The nanobody covered a patch of strands and adjoining loops on a nucleoplasmin-like domain-containing protein from Trichomonas vaginalis. This surface mixed small and branched nonpolar side chains with an arginine and several lysines.

Target sequence, possibly one domain of the protein: METITIPYGKKVKVTVPSDSETTLTINGAAISVEKEIPTSGRVVIYLSSIQNGKAGPEIAIAPLTIGKAETCKLDYIFEPTNQFILSTKGDKIDVVVHTYLMNFEKPEIEILE

Starting nanobody: QVQLVESGGGLVQAGGSLRLSCAASGNFSGNNYWGWYRQTPGSQRELVATILIIPVISAGNTNYVDSVKGRFTISGDNAKNTVYLQMSSLKPEDTAVYYCNLEDLEVLPPDEYDYWGQGTQVTVSS

Co-folded model of the target and the binder:
């Protein structure tokens, strides 16, 4: 399992390894606890698939709200070589996304902007 | 403005079944995070079940509090802007006011994204 941090205000590009024999699954999201967490706030995680080098539309995929729902169960599946961008909108809160690949494989992660 | 109307509550014997409905009306997107919560007097509302509906990617992820897993099922009918909570094998501990919640995923703070119904009473007798 690999945890991807999405800092507030940043976009994170994820690439599934080309030599992967399995899919990458996004299986959860949570508010990051690595920094001080505000007492309230909401952030929404967005996903944009990349095809032919172009990012598609940003789609809201997970809401996280301090004090209400600080984790979210997900089940999004990506094939080898797939690329996508994770980002957030809302309050100034960092989030983490949990991914799974078999055989100790790891996605390529690039923080943009 | 969004309105949520719950229905289907009532009195039922332990071991019985009820189906709650929550119908939404008003101006909201099709990308929504729905929930059922319940509350007893003197306690905070607790999450019961959620469903994440994002039609463009065919999302329908569900989640449940441990105490209702295997007994309750949340489902949605996006054409009717309605979610359901099918409750079976009901126990007296399930007695509560059940509230429907809708979060519009395309609305961000500080705008209002979070809507609640007025609740429906479920009473499970021994």
């Amino acid at each position: 399992m690999e945890t991807i941090t999405i800092p507030y205000g940043k976009k994170v590009k994820v690439t599934v390894p080309s030599d992967s024999e399995t899919t990458l699954t996004i299986n959860g999201a949570a508010i990051s606890v690595e920094k001080e967490i505000p007492t309230s706030g909401r952030v929404v995680i967005y996903l944009s698939s990349i095809q032919n080098g172009k990012a598609g539309p940003e789609i809201a995929i997970a809401p996280l709200t301090i004090g209400k729902a600080e984790t979210c169960k997900l089940d999004y599946i990506f094939e080898p070589t797939n690329q996508f961008i994770l980002s957030t909108k809302g309050d100034k809160i960092d989030v983490v996304v949990h991914t799974y690949l078999m055989n100790f494989e790891k996605p390529e992660i690039e923080i943009l902007e | 403005q969004v309105q949520l109307v719950e229905s289907g509550g009532g009195l039922v014997q332990a071991g019985g079944s009820l189906r709650l409905s929550c119908a939404a009306s008003g101006n909201f997107s099709g990308n929504n995070y729905w929930g059922w919560y319940r509350q007893t007097p003197g306690s905070q509302r607790e999450l019961v079940a959620t469903i994440l509906i994002i039609p463009v990617i065919s999302a329908g992820n569900t989640n449940y509090v441990d105490s209702v897993k295997g007994r309750f099922t949340i489902s949605g009918d996006n054409a009717k802007n309605t979610v359901y909570l099918q409750m079976s094998s009901l126990k007296p501990e399930d007695t509560a006011v059940y509230y429907c919640n809708l979060e519009d995923l395309e609305v961000l703070p500080p705008d209002e994204y979070d809507y609640w119904g007025q609740g429906t009473q479920v009473t499970v007798s021994s």

Structures and binding outcomes alike were in silico predictions from a model of the interface, not measurements. Numbering runs sequentially along each chain and follows no antibody scheme. Every substitution was made in the nanobody and compared with the baseline, the best design up to that point.

## Trial 1: L105E

Leu105, in CDR3, rested against the target's Ala60 and Pro63. Replacing it with glutamate was predicted to be severely damaging. The variant had no reliable binding mode, probably because a carboxylate is costly to bury against nonpolar residues.

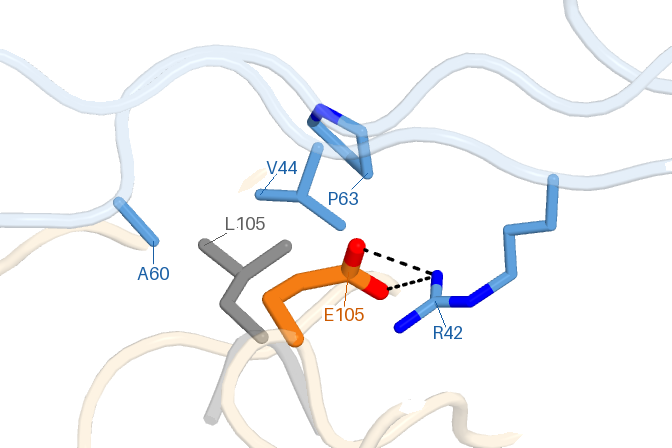
L105E near Arg42, Val44, Ala60 and Pro63, with the old side chain in gray, the new one in orange and target residues in blue. Here and below, any dashes link polar atoms that lie close in one sampled model; the text counts only contacts that most of the models share.

## Trial 2: L108F

Further along CDR3, Leu108 touched the target's Val44 and Lys89. With phenylalanine there, the design ranked better and became the baseline. The ring kept both partners and reached target Gly90, although binder Ile57 and Pro109 lost contact with target Tyr76 and Asp91, respectively. A broader side chain probably covered the valine and the lysine's hydrocarbon stem more fully.

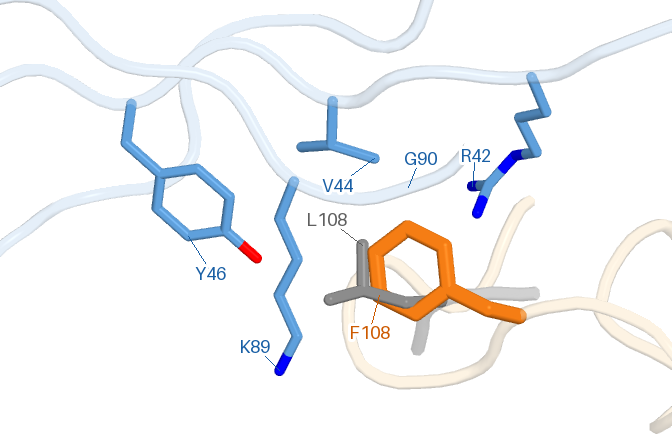
L108F with target residues Arg42, Val44, Tyr46, Lys89 and Gly90.

## Trial 3: V107K

Val107 of CDR3 made a backbone hydrogen bond to the target's Arg42. Lysine in its place sent computed binding sharply down, and the model could not place the nanobody with confidence. A long, positive side chain may have disturbed the loop or been repelled by this basic surface.

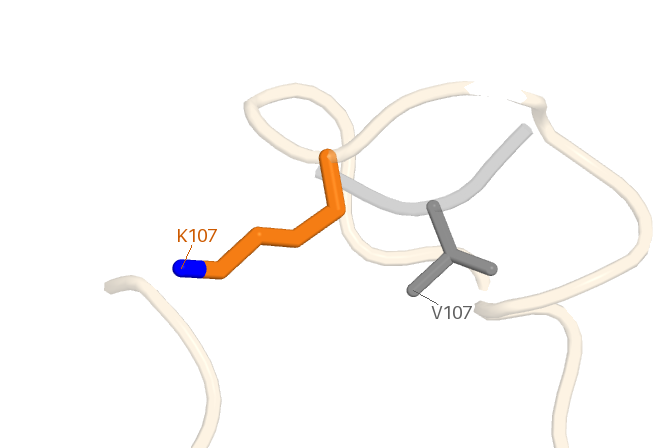
V107K, with no target residue close enough to be drawn.

## Trial 4: V107A

The same valine, bonded through its backbone to target Arg42, was shortened to alanine. Predicted binding improved, and V107A was carried forward. The hydrogen bond remained, and binder Glu103 gained a packing contact with Arg42. The smaller side chain may have let the loop settle more comfortably around the arginine.

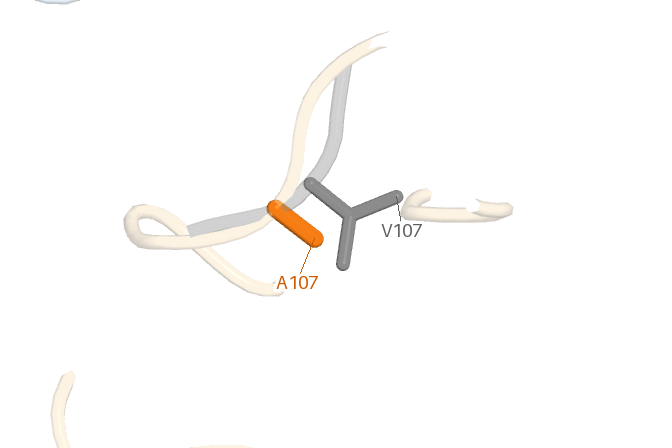
V107A, shown without target residues because none lay near enough.

## Trial 5: F108L

Phe108, lying against the target's Val44, Lys89 and Gly90, was returned to leucine while Ala107 stayed. This variant ranked far worse and yielded no dependable complex. The ring seemed important to the shape of the fit, though the contacts did not explain why leucine had supported a complex in the starting design but not here.

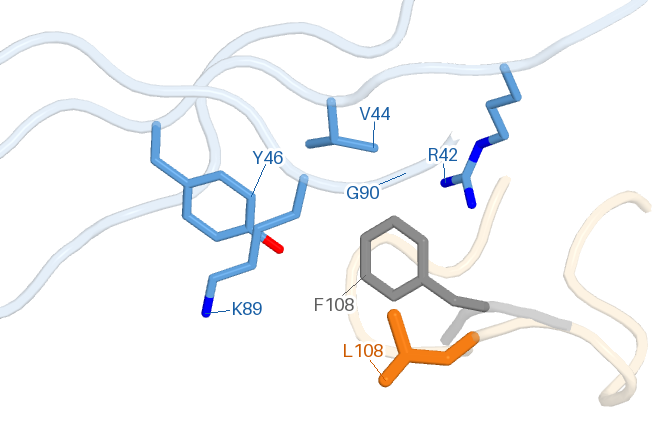
F108L beside the target's Arg42, Val44, Tyr46, Lys89 and Gly90.

## Trial 6: Y113L

Tyr113 in CDR3 leaned on the target's Arg42. The leucine variant was predicted to bind much more weakly, and its position on the target was uncertain. An aromatic ring can lie against arginine's flat, charged guanidinium group, an interaction that leucine probably could not replace.

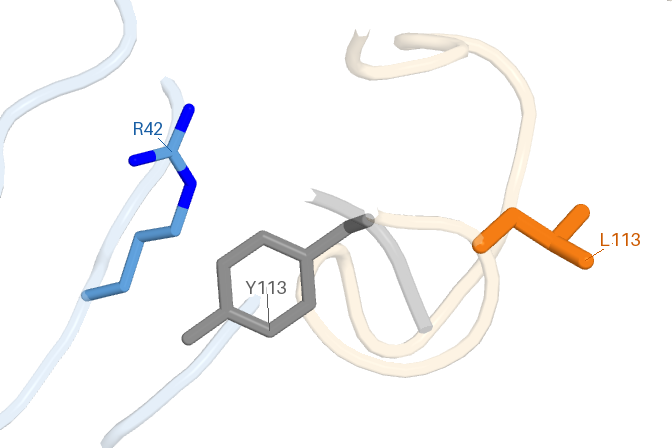
Y113L next to target Arg42.

## Trial 7: Y113I/D114A

Two CDR3 residues changed together: Tyr113, which touched target Arg42, and Asp114, which formed a salt bridge with target Lys68. Predicted binding was greatly reduced, with no trustworthy arrangement of the two proteins. Losing the ring, the charge or both could have been responsible, and this trial could not separate them.

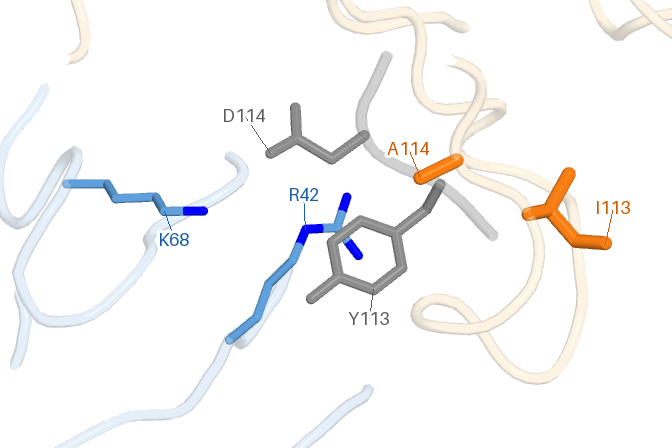
Y113I/D114A with the target's Arg42 and Lys68.

## Trial 8: E103Y

Glu103 of CDR3 formed salt bridges with the target's Arg42 and Lys68 and also lay against Arg42 and Pro63. Tyrosine here ranked far below the baseline. No convincing complex emerged, plausibly because a bulky, neutral ring could not supply the negative charge between the two basic residues.

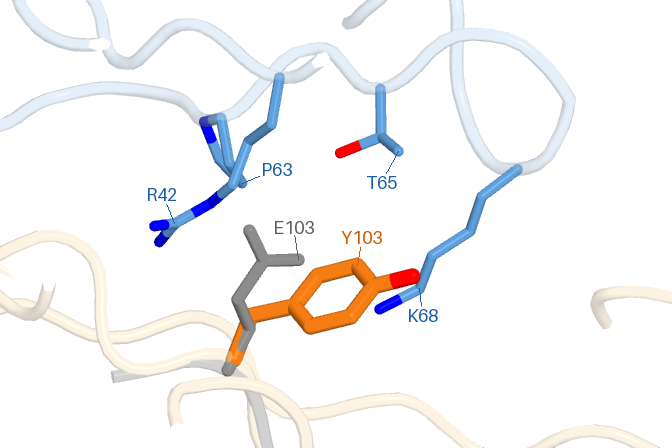
E103Y laid onto the earlier design's pose, near target Arg42, Pro63, Thr65 and Lys68.

## Trial 9: E103D/P109S

Glu103, bridging target Arg42 and Lys68 and touching Pro63, became aspartate, while Pro109, a CDR3 residue without a consistent target partner, became serine. The pair was predicted to be advantageous, and both entered the baseline.

Asp103 kept the Arg42 salt bridge and the Pro63 contact but no longer reached Lys68, and Ser109 made no lasting contact. Elsewhere, binder Tyr33 met target Ala62, while framework residues Asn61 and Asp66 gained a hydrogen bond to target Tyr76 and a salt bridge to target Lys73, respectively. A shorter acid or a more flexible loop may have reseated the nanobody, but neither substitution was tested alone.

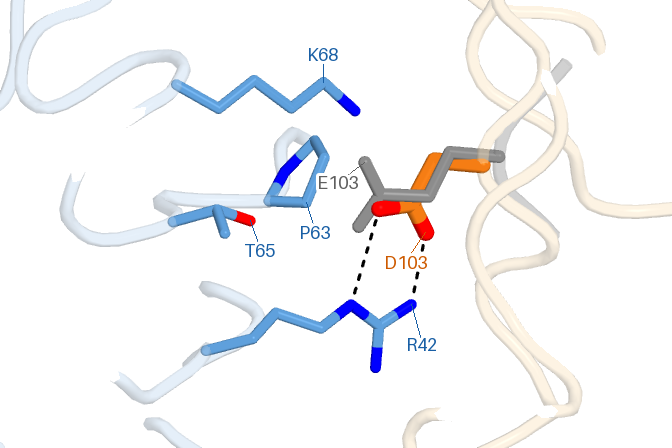
E103D among target residues Arg42, Pro63, Thr65 and Lys68.

## Trial 10: L105M

Leu105 now sat against the target's Val44, Ala60 and Pro63. Computed binding went down steeply when it became methionine. The new side chain kept all three partners and added target Ala62, but binder Tyr33 lost Ala62, binder Asn61 traded its hydrogen bond to target Tyr76 for one to the Asp75 backbone, and framework Trp116 left target Lys68. The longer chain may have nudged the nanobody out of its preferred seat.

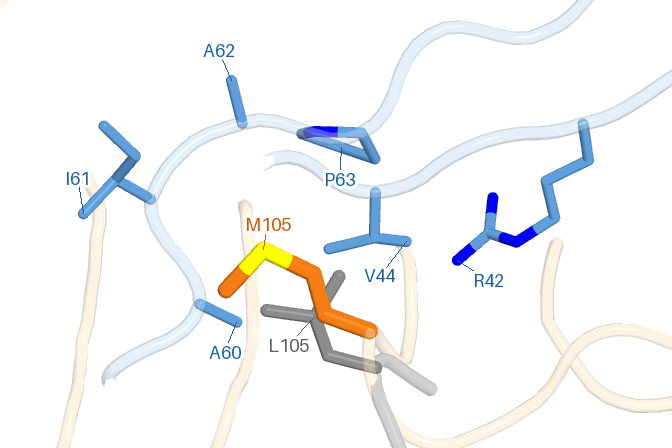
L105M with the target's Arg42, Val44 and Ala60 through Pro63.

## Trial 11: Y113E

Tyr113, still against target Arg42, was exchanged for glutamate. The substitution was predicted to be highly damaging, leaving the binding geometry unresolved. Although an acid could in principle pair with arginine, this result and the earlier Y113L suggested that the position needed the ring's flat surface.

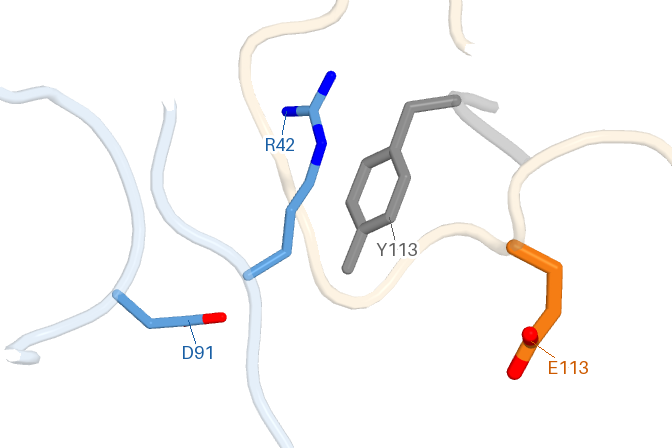
Y113E superimposed on the earlier design's pose, with target Arg42 and Asp91.

## Trial 12: L105I

Leu105, in contact with target Val44, Ala60 and Pro63, was replaced by its isomer isoleucine. The design ranked much worse. Ile105 held Ala60 and Pro63 but lost Val44, several CDR1 and CDR2 contacts rearranged, and binder Asn61 again lost its bond to target Tyr76. Taken with methionine and glutamate, this suggested that the site required leucine's particular shape as well as nonpolar character.

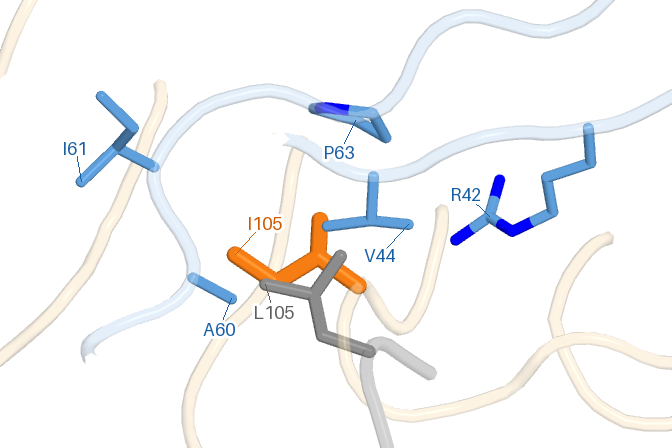
L105I near target Arg42, Val44, Ala60, Ile61 and Pro63.

## Trial 13: D104E

Asp104 of CDR3 hydrogen-bonded through its backbone to the target's Arg42. Lengthening it to glutamate reduced predicted binding. That bond survived, binder Asn31 gained one to the backbone of target Ala60, and binder Leu105 additionally touched target Ile61 and Ala62. These contacts did not explain the decline, though aspartate may have suited the loop's conformation better.

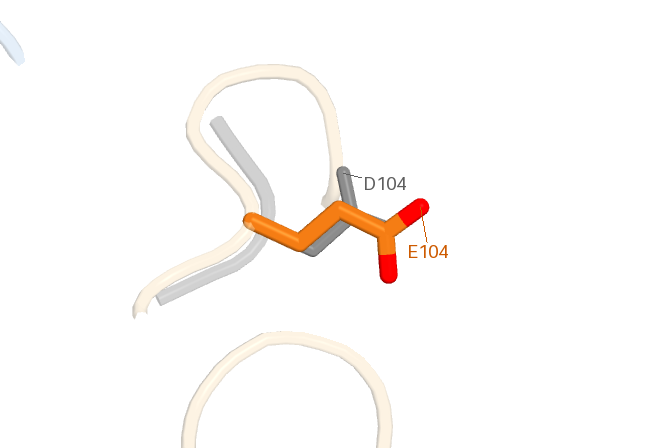
D104E, which had no target residue near enough to show.

## Trial 14: F108L

Phe108, still covering target Val44, Lys89 and Gly90, was changed to leucine again, now alongside Asp103 and Ser109. The variant was predicted to bind far more weakly. Leu108 had no persistent contact with the target, and new hydrogen bonds from binder Tyr113 to target Arg42 and Asp91 did not compensate. As in the earlier comparisons, the larger ring appeared to anchor this part of CDR3 better.

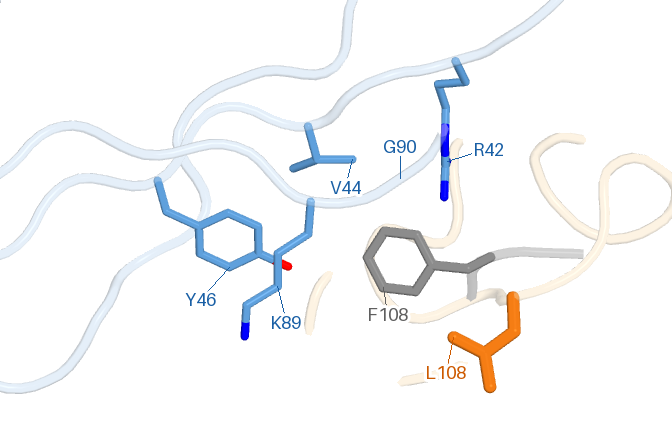
F108L shown against Arg42, Val44, Tyr46, Lys89 and Gly90 of the target.

## Trial 15: Y33F

Tyr33, in CDR1, lay over the target's Ala62 and Pro63. Removing its hydroxyl by substituting phenylalanine greatly reduced predicted binding. Phe33 retained Pro63 but lost Ala62. The hydroxyl may have helped position the ring, but it had shown no hydrogen bond to the target, so the size of the drop was unexplained.

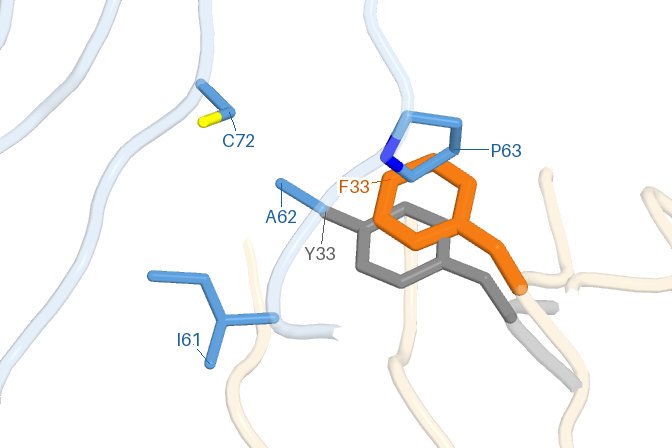
Y33F with target residues Ile61, Ala62, Pro63 and Cys72.

## Trial 16: Y33R

The same tyrosine over target Ala62 and Pro63 was changed to arginine. Computed binding went down by a wide margin. Arg33 touched only Pro63, and although some contacts formed elsewhere, binder Asp66, Leu105 and Trp116 parted from target Lys73, Val44 and Lys68, respectively. Like phenylalanine, arginine seemed unable to reproduce tyrosine's fit, and its charge may have been an added burden.

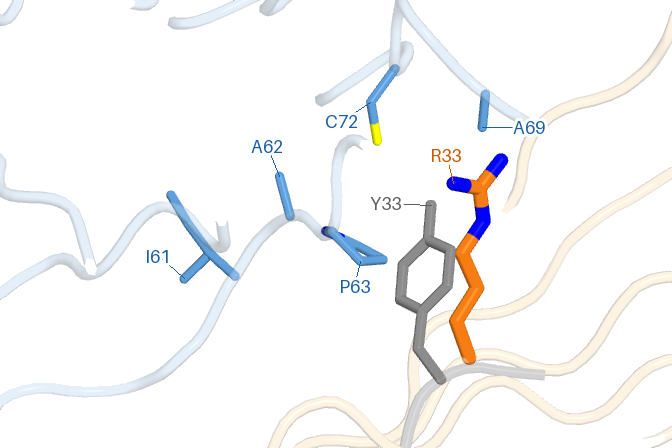
Y33R near the target's Ile61, Ala62, Pro63, Ala69 and Cys72.

## Trial 17: N101W

Asn101, in CDR3, hydrogen-bonded to the target's Lys68. With tryptophan in its place, the design ranked far worse, and no credible docked structure was found. The indole lacks asparagine's hydrogen-bond acceptor and probably crowded the lysine.

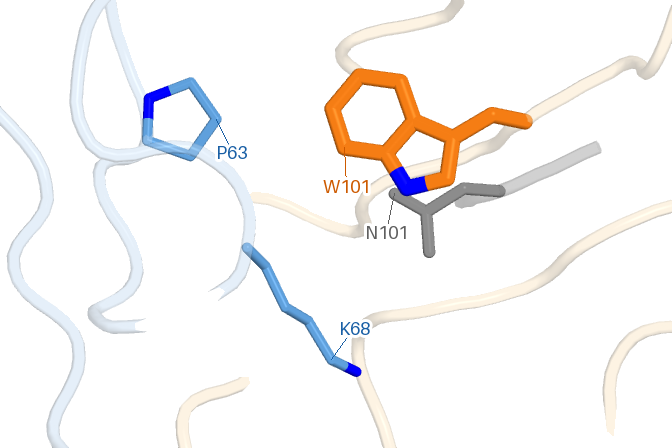
N101W beside target Pro63 and Lys68.

## The best design and the target's preferences

The best design came from trial 9 and carried E103D/V107A/L108F/P109S, all in CDR3. It ranked far better than the starting nanobody, and its interface was predicted with confidence.

Final nanobody: QVQLVESGGGLVQAGGSLRLSCAASGNFSGNNYWGWYRQTPGSQRELVATILIIPVISAGNTNYVDSVKGRFTISGDNAKNTVYLQMSSLKPEDTAVYYCNLDDLEAFSPDEYDYWGQGTQVTVSS

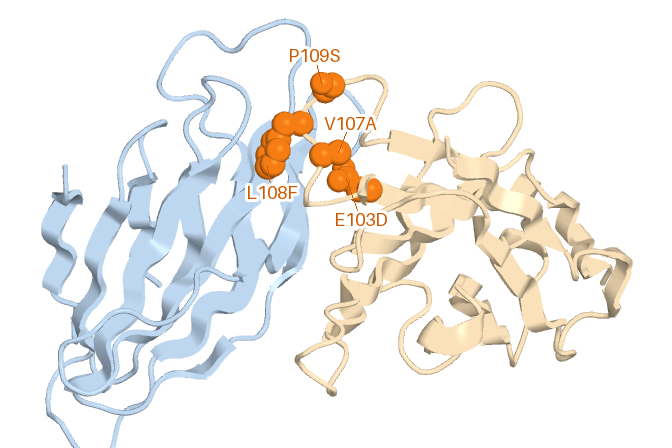
The final complex, with the target in pale blue, the nanobody in pale orange and side chains that differ from the start as orange spheres.

The predictions favored a CDR3 built around two basic target residues. Arg42 took a salt bridge from an acid at binder position 103, backbone hydrogen bonds from Asp104 and a small residue at 107, and an aromatic contact from Tyr113. Lys68 took a hydrogen bond from Asn101 and a salt bridge from Asp114, flanked by framework Tyr37 and Trp116. Aspartate at 103 was favored in combination with Ser109.

The nonpolar contacts appeared to depend on exact shape. The preferred binder residues were leucine at 105 against target Val44, Ala60 and Pro63, phenylalanine at 108 over Val44, Lys89 and Gly90, and tyrosine at 33 over Ala62 and Pro63. Contacts from CDR2 to target Ile59 and Ile61, and from the framework to target Lys73 and Tyr76, completed the interface but were not probed directly.

The predictions argued against bulky aromatics at binder positions 101 and 103, positive charge at 33 or 107, and glutamate at 104, 105 or 113. They also disfavored leucine at 108 or 113, and even conservative replacements of Leu105 and Tyr33.